Designing a minibinder against a DUF1905 protein

A binder for this site on a DUF1905 domain-containing protein from the Terrabacteria group had to cover exposed aromatic rings while accommodating the charged side chains and loop backbone beside them. Burying rings is generally favorable, but polar groups that lose their water need new partners.

Target sequence: MTGDALEVTGEVWYWRGPAPYHFVTVPMPQAEEIREIAAEVTYGWGMIPVSGRLGATEFTTSLWPKDGGYVVPLKDAVRRAEQIDLDDTVTVHLTIAPRDR

The starting binder was a helical protein of 93 residues: SELKKAEKEFDKNAHNLEDALMAIAYVYLVFVKRAEKKFGPQPKFEKKAFNIAKKYLKKVEKLGFKDRKKVKKLFMKSAREIIKAYKEAVAAN

This is the structural model for those sequences.
């Protein structure tokens, strides 16, 4: 597995921002791995572009830098397709690379 | 400039309605955390930034994502207002 191909397992949690949203936290070993290449792929205020797969559903998003690590946004369409709720444990397969465009 | 960073974030990240909503929320988070780091708790600014974000989230939700240029315009207005509020908070400290 390269630094741009990661498997993230964690519990789904809920952010109480102005748009409440669901995330999974990237564990520290993988977060450190992402940090090593962050300068090559980041944009704006530190987001990391990724392609992901959860179960049978493929998606694209960007990791948010947060609390010294990264969090994976779980979009509504992905959660509905895979019937994922708060506090479920999920495994997300991430590929870290700039998207073509 | 911060507005140029906001524009780049939108251009690279926002490809549907949900992305656009999250982009607005992320601008809010960036500046609230920046203010907290620099000055400690800033409840007046944080409430103002939250209200700005909510205003534009509602506008984007109502508009939908059929016209990406119009959505981007709303996002950039949100970013501009939050950045302005942040600068006012900096000046007050």
């Amino acid at each position: 597995m390269t630094g741009d191909a990661l498997e993230v397992t964690g519990e789904v949690w809920y952010w109480r921002g102005p748009a409440p949203y669901h995330f999974v936290t990237v564990p520290m070993p993988q977060a450190e791995e992402i940090r090593e290449i962050a300068a090559e792929v980041t944009y704006g205020w530190g987001m990391i572009p990724v392609s992901g797969r959860l179960g049978a559903t493929e998606f694209t998003t960007s990791l948010w830098p947060k609390d010294g690590g990264y969090v994976v946004p779980l979009k509504d369409a992905v959660r509905r397709a895979e019937q994922i709720d708060l506090d479920d444990t999920v495994t997300v397969h991430l590929t870290i690379a700039p998207r073509d465009r | 400039s911060e507005l140029k960073k906001a524009e780049k974030e939108f251009d690279k990240n926002a490809h549907n309605l949900e992305d656009a909503l999250m982009a607005i929320a992320y601008v809010y988070l960036v500046f609230v955390k920046r203010a907290e780091k620099k000055f400690g708790p800033q409840p007046k600014f944080e409430k103002k930034a939250f209200n700005i974000a909510k205003k534009y989230l509602k506008k984007v939700e109502k508009l939908g994502f059929k016209d990406r240029k119009k959505v981007k315009k709303l996002f950039m207005k949100s970013a501009r207002e939050i950045i302005k509020a942040y600068k006012e908070a900096v000046a007050a400290n």

All structures and outcomes were computed rather than measured, with effects on binding predicted from modelled interfaces.

At the start, the binder's first helix lay along target Tyr43 and Trp45. Its second helix also met Trp45 and crossed target Trp15, Tyr21 and Trp64, while its third covered the loop around target Pro18. Each design was made by editing the current lead, initially this starting binder.

The first design combined Ala6→Lys and Tyr28→Leu, a probable large impairment. Binder Ala6 had rested on target Trp45, and binder Tyr28 on target Trp15 and Pro18. The edited binder could not be placed reliably on the target. Crowding by the lysine or loss of the aromatic ring could have been responsible.

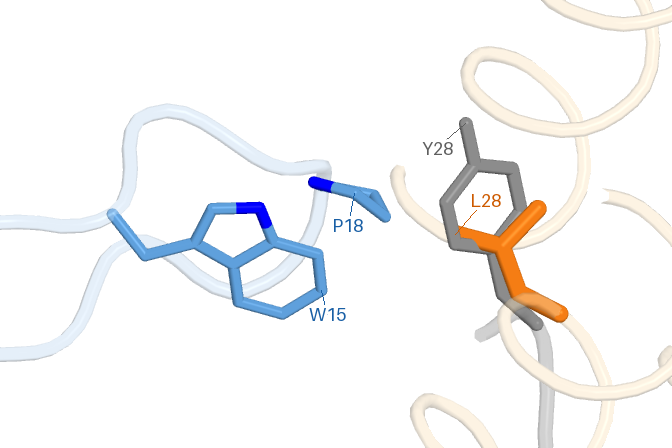
Tyr28→Leu near target Trp15 and Pro18, with the old side chain gray, the new one orange and target residues blue. Each close-up shows one of several predicted models, with close polar atoms joined by dashes; the discussion ignores those that don't recur across predictions.

With Tyr26→Ile, the current lead was predicted to remain the better binder. Binder Tyr26 had hydrogen-bonded to the backbone of target Trp45 and lain against Trp45, Met47, Trp64 and Pro65. Isoleucine kept only Met47 and Trp64, and binder Phe31 and Lys54 also lost their contacts. A branched aliphatic side chain may have fitted this spot less well than a flat ring.

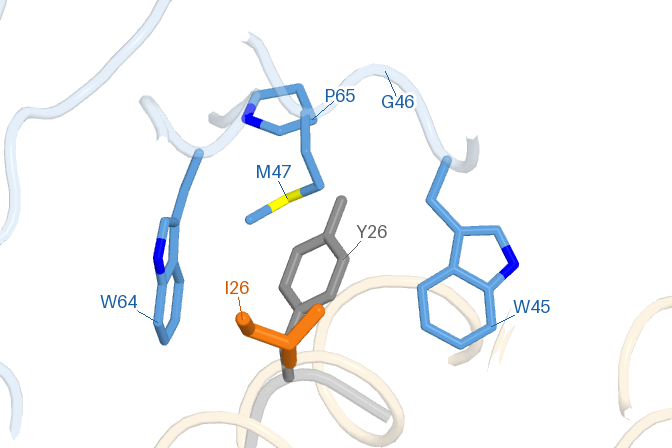
Tyr26→Ile among target Trp45, Met47, Trp64 and Pro65.

Given Lys5→Glu, the binder was expected to bind about as well as before, and the edit was not kept. Glutamate leaned on target Trp45 as lysine had, although binder Glu9 lost its contact with that residue. The tolerated charge reversal suggested that position 5 contributed mainly through the carbon portion of its side chain.

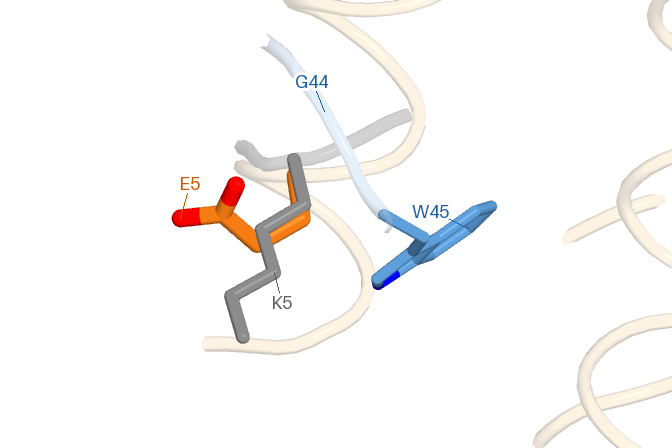
Lys5→Glu beside target Gly44 and Trp45.

Once Tyr26→His was made, the design was predicted to grip the target more tightly, and it became the current lead. Histidine touched target Met47 and Trp64, giving up the tyrosine's hydrogen bond and its contacts with Trp45 and Pro65, while binder Lys8 reached target Tyr43. Isoleucine had kept the same partners, so the contacts did not explain the gain, though a compact, polar ring may have suited the space.

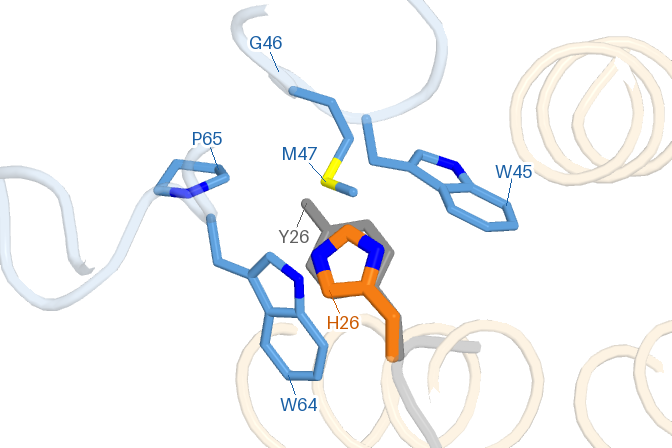
Tyr26→His among target Trp45, Met47, Trp64 and Pro65.

The computed effect of Phe50→Gln was that binding got neither stronger nor weaker. Binder Phe50 had covered target Gly17 and Pro18, whereas glutamine found no lasting partner. That contact appeared dispensable, but the current lead kept its phenylalanine.

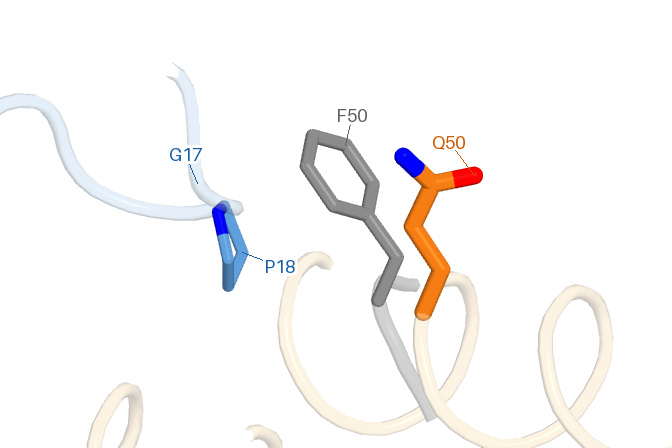
Phe50→Gln next to target Gly17 and Pro18.

Glu2→Arg with Phe31→Met was a probable severe setback. Binder Glu2 had hydrogen-bonded to target Trp45, and binder Phe31 had pressed against the same residue. No dependable bound arrangement emerged for this design. Disturbing the surroundings of that tryptophan was a plausible cause, but neither edit could be singled out.

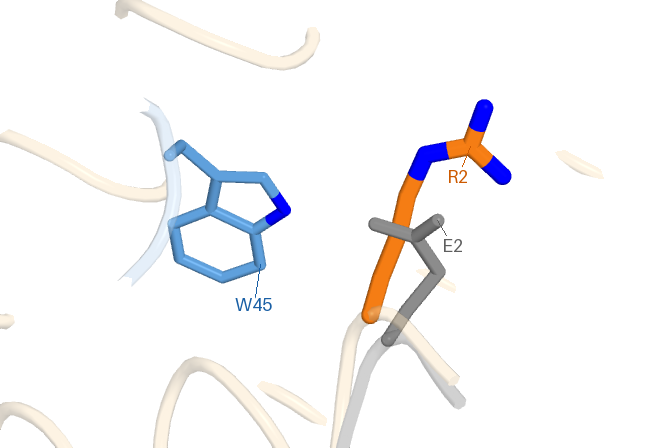
Glu2→Arg near target Trp45, with the variant laid onto the earlier design's pose.

Against a design carrying Glu9→Ala and Met22→Trp, the current lead was predicted to be much the better binder. Binder Glu9 had spanned target Tyr43, Gly44, Trp45 and Met47 and hydrogen-bonded to the Trp45 backbone, while alanine only grazed Tyr43. Tryptophan at position 22 kept the methionine's neighbors and added target Phe23 and Leu74, but lost a backbone hydrogen bond to target Tyr21. Either the shortened glutamate or the added bulk could have done the harm.

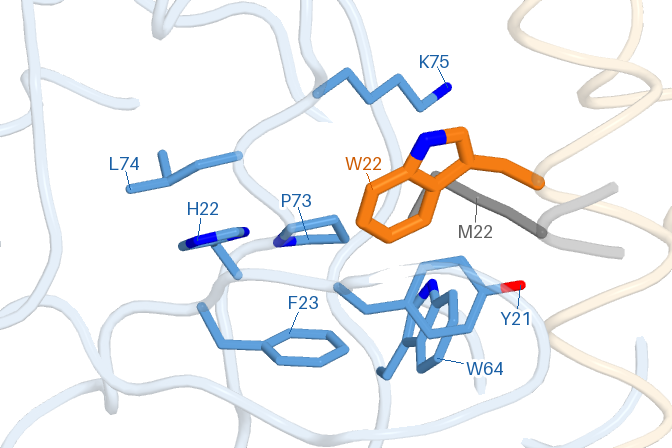
Met22→Trp among target Tyr21, Phe23, Trp64 and Lys75.

Given Glu9→Tyr alone, the binder was expected to bind far worse. The ring still touched target Tyr43, Trp45 and Met47, but the Gly44 contact and the hydrogen bond to the Trp45 backbone disappeared. A new salt bridge between binder Lys12 and target Asp100 did not compensate. The loop seemed to need a well-placed carboxylate more than aromatic surface here.

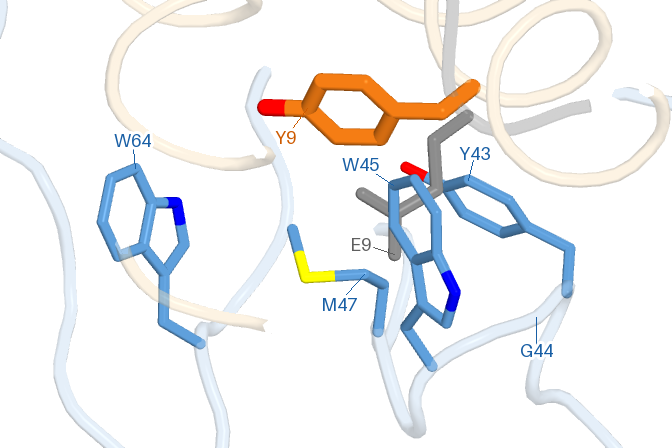
Glu9→Tyr beside target Tyr43, Gly44, Trp45 and Met47.

Once Lys5→Arg and Glu9→Ala were made together, the modelled grip was far looser than the current lead's. Arginine stayed on target Trp45 and hydrogen-bonded to the Gly44 backbone, but alanine again surrendered the glutamate's hold on that loop. Binder Lys33 also came near the like charge of target Lys66. The earlier results cast suspicion on position 9, without clearing the arginine.

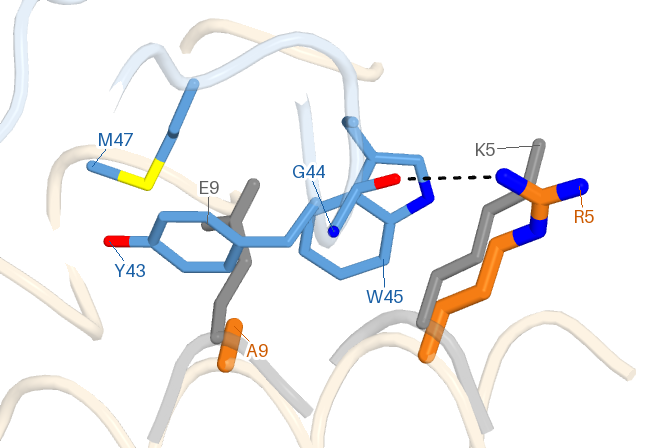
Glu9→Ala and Lys5→Arg along target Tyr43, Gly44, Trp45 and Met47.

The predicted effect of Lys5→Gly was much weaker binding. Lysine had lain against target Gly44 and Trp45, which glycine scarcely reached, and binder Lys8 slipped off target Tyr43. Removing the side chain probably uncovered the tryptophan, and glycine may also have destabilized the helix.

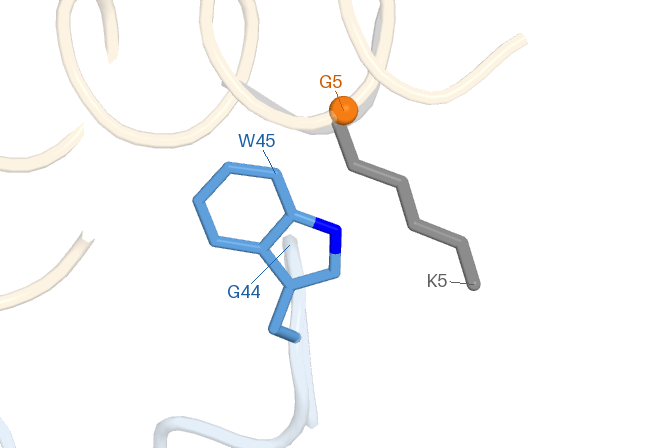
Lys5→Gly beside target Gly44 and Trp45.

Lys8→Glu with Asn13→Asp was a probable improvement, and both edits passed into the current lead. Binder Glu8 kept the lysine's contact with target Tyr43 and added a hydrogen bond to the Gly44 backbone. Binder Asp13 kept the asparagine's hydrogen bond to target Ser62 and added one to Tyr43. Carboxylates are good acceptors for backbone amides and hydroxyls, which may explain the gain, though each edit's share was unknown.

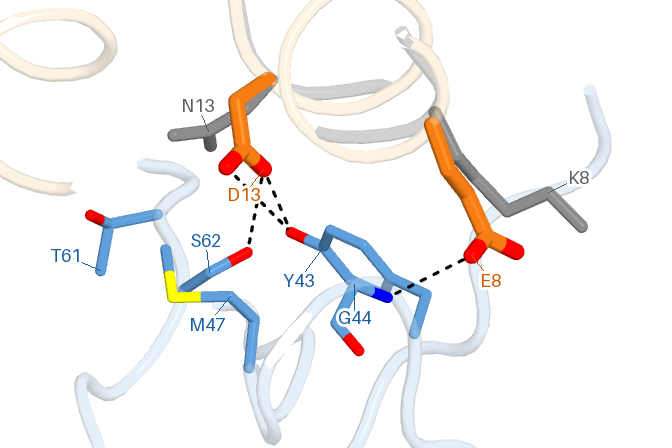
Asn13→Asp and Lys8→Glu near target Tyr43, Gly44 and Ser62.

With Lys33→Glu, the current lead was predicted to be far outperformed, and this design replaced it. The lysine had made no persistent contact, whereas glutamate settled against target Lys66 and hydrogen-bonded to the backbone of target Asp67. Binder Leu29 also reached Lys66, and binder Glu18 bonded to target Tyr21. These gains apparently outweighed the nearby negative charge of Asp67 and some contacts lost by binder Asp13 and Met22.

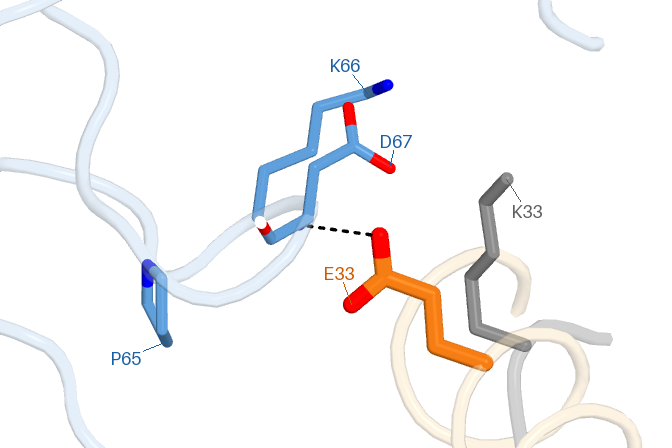
Lys33→Glu beside target Pro65, Lys66 and Asp67.

Given Glu9→Asp and Asp13→Glu, the binder was expected to bind worse. The longer binder Glu13 gained target Ser62 and Met47 as partners, but the shorter Asp9 only brushed the loop and lost the hydrogen bond to the target Trp45 backbone. Both charges were preserved, so side-chain reach was the likely issue.

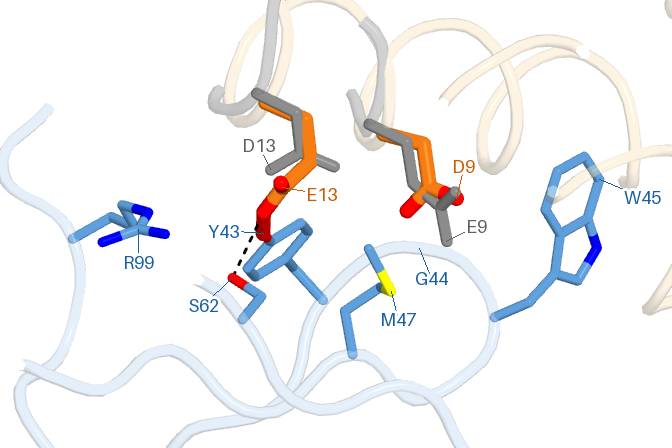
Asp13→Glu and Glu9→Asp near target Tyr43, Trp45, Met47 and Ser62.

Once Leu57→Met was made, the computed grip was looser than the current lead's. Both side chains sat against target Pro18 and Ala19. Elsewhere, binder Glu18 lost target Tyr21 while binder Met22 regained earlier contacts. This exchange offered no clear explanation for the decline.

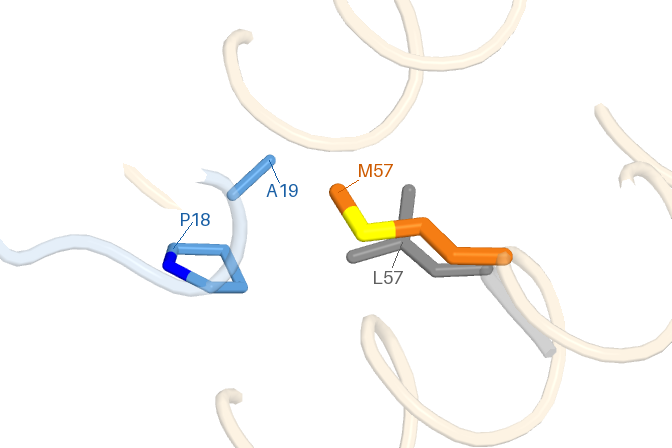
Leu57→Met next to target Pro18 and Ala19.

The expected effect of Phe31→Leu with Glu33→Tyr was far weaker binding. Leucine did not maintain the phenylalanine's contact with target Trp45. Tyrosine lost the glutamate's hold on target Lys66 and the Asp67 backbone, merely skimming Asp67 and Gly68. Contacts with separate loops were lost together, so either edit or both could have mattered.

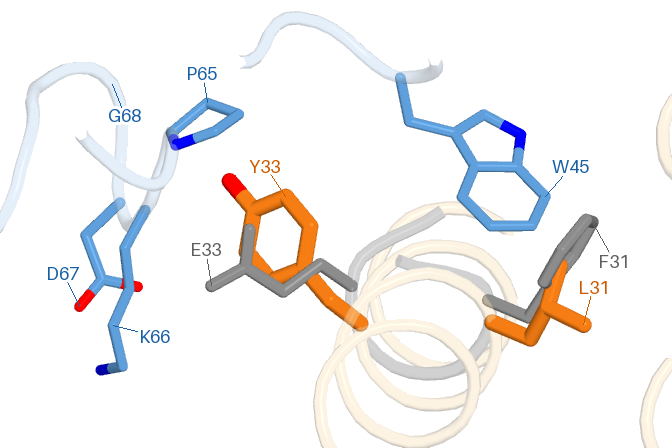
Glu33→Tyr and Phe31→Leu with target Trp45, Lys66 and Asp67.

Met22→Glu was a probable large impairment. Glutamate kept the methionine's contacts with target Tyr21 and Trp64 and formed a salt bridge with target Lys75. Its backbone also bonded to Tyr21, while binder Glu18 lost that partner. Partly burying a charge among aromatic rings may have cost more than the salt bridge returned.

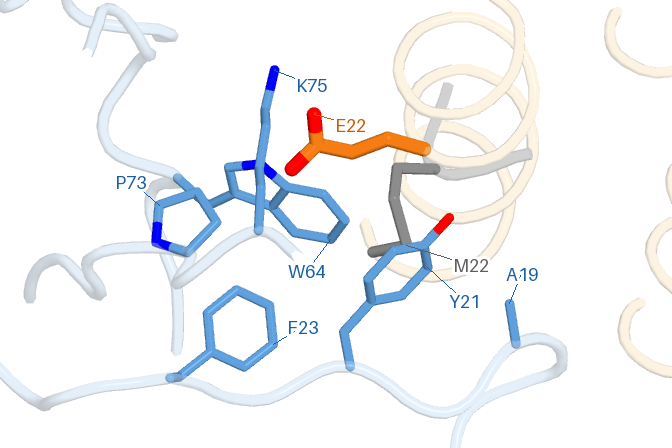
Met22→Glu among target Tyr21, Phe23, Trp64 and Lys75.

The best design overall carried Lys8→Glu, Asn13→Asp, Tyr26→His and Lys33→Glu. Its interface was modelled with confidence, and it was predicted to bind far better than the starting binder.

Final sequence: SELKKAEEEFDKDAHNLEDALMAIAHVYLVFVERAEKKFGPQPKFEKKAFNIAKKYLKKVEKLGFKDRKKVKKLFMKSAREIIKAYKEAVAAN

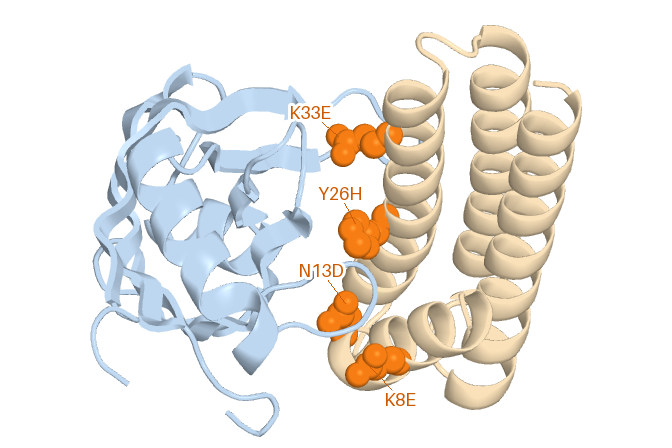
The whole final complex, with the target pale blue, the binder pale orange and side chains that differ from the start as orange spheres.

The predictions favored a binder that covered the target's aromatic residues and offered carboxylates to its loops. On the binder, that meant glutamate at position 9 to reach the target Trp45 backbone, glutamate at 33 beside target Lys66, and Glu8 and Asp13 together around target Tyr43. Against target Trp64, they favored histidine at binder position 26 and methionine at 22. Binder position 5 accepted a long side chain of either charge, leucine was preferred to methionine at 57, and position 50 tolerated glutamine.

They disfavored shortening or replacing binder Glu9, glycine at position 5, isoleucine at 26 and a negative charge at 22. Binder Glu2, Ala6 and Phe31 around target Trp45, and binder Tyr28 on target Trp15, looked safest left alone, although that evidence came only from paired edits.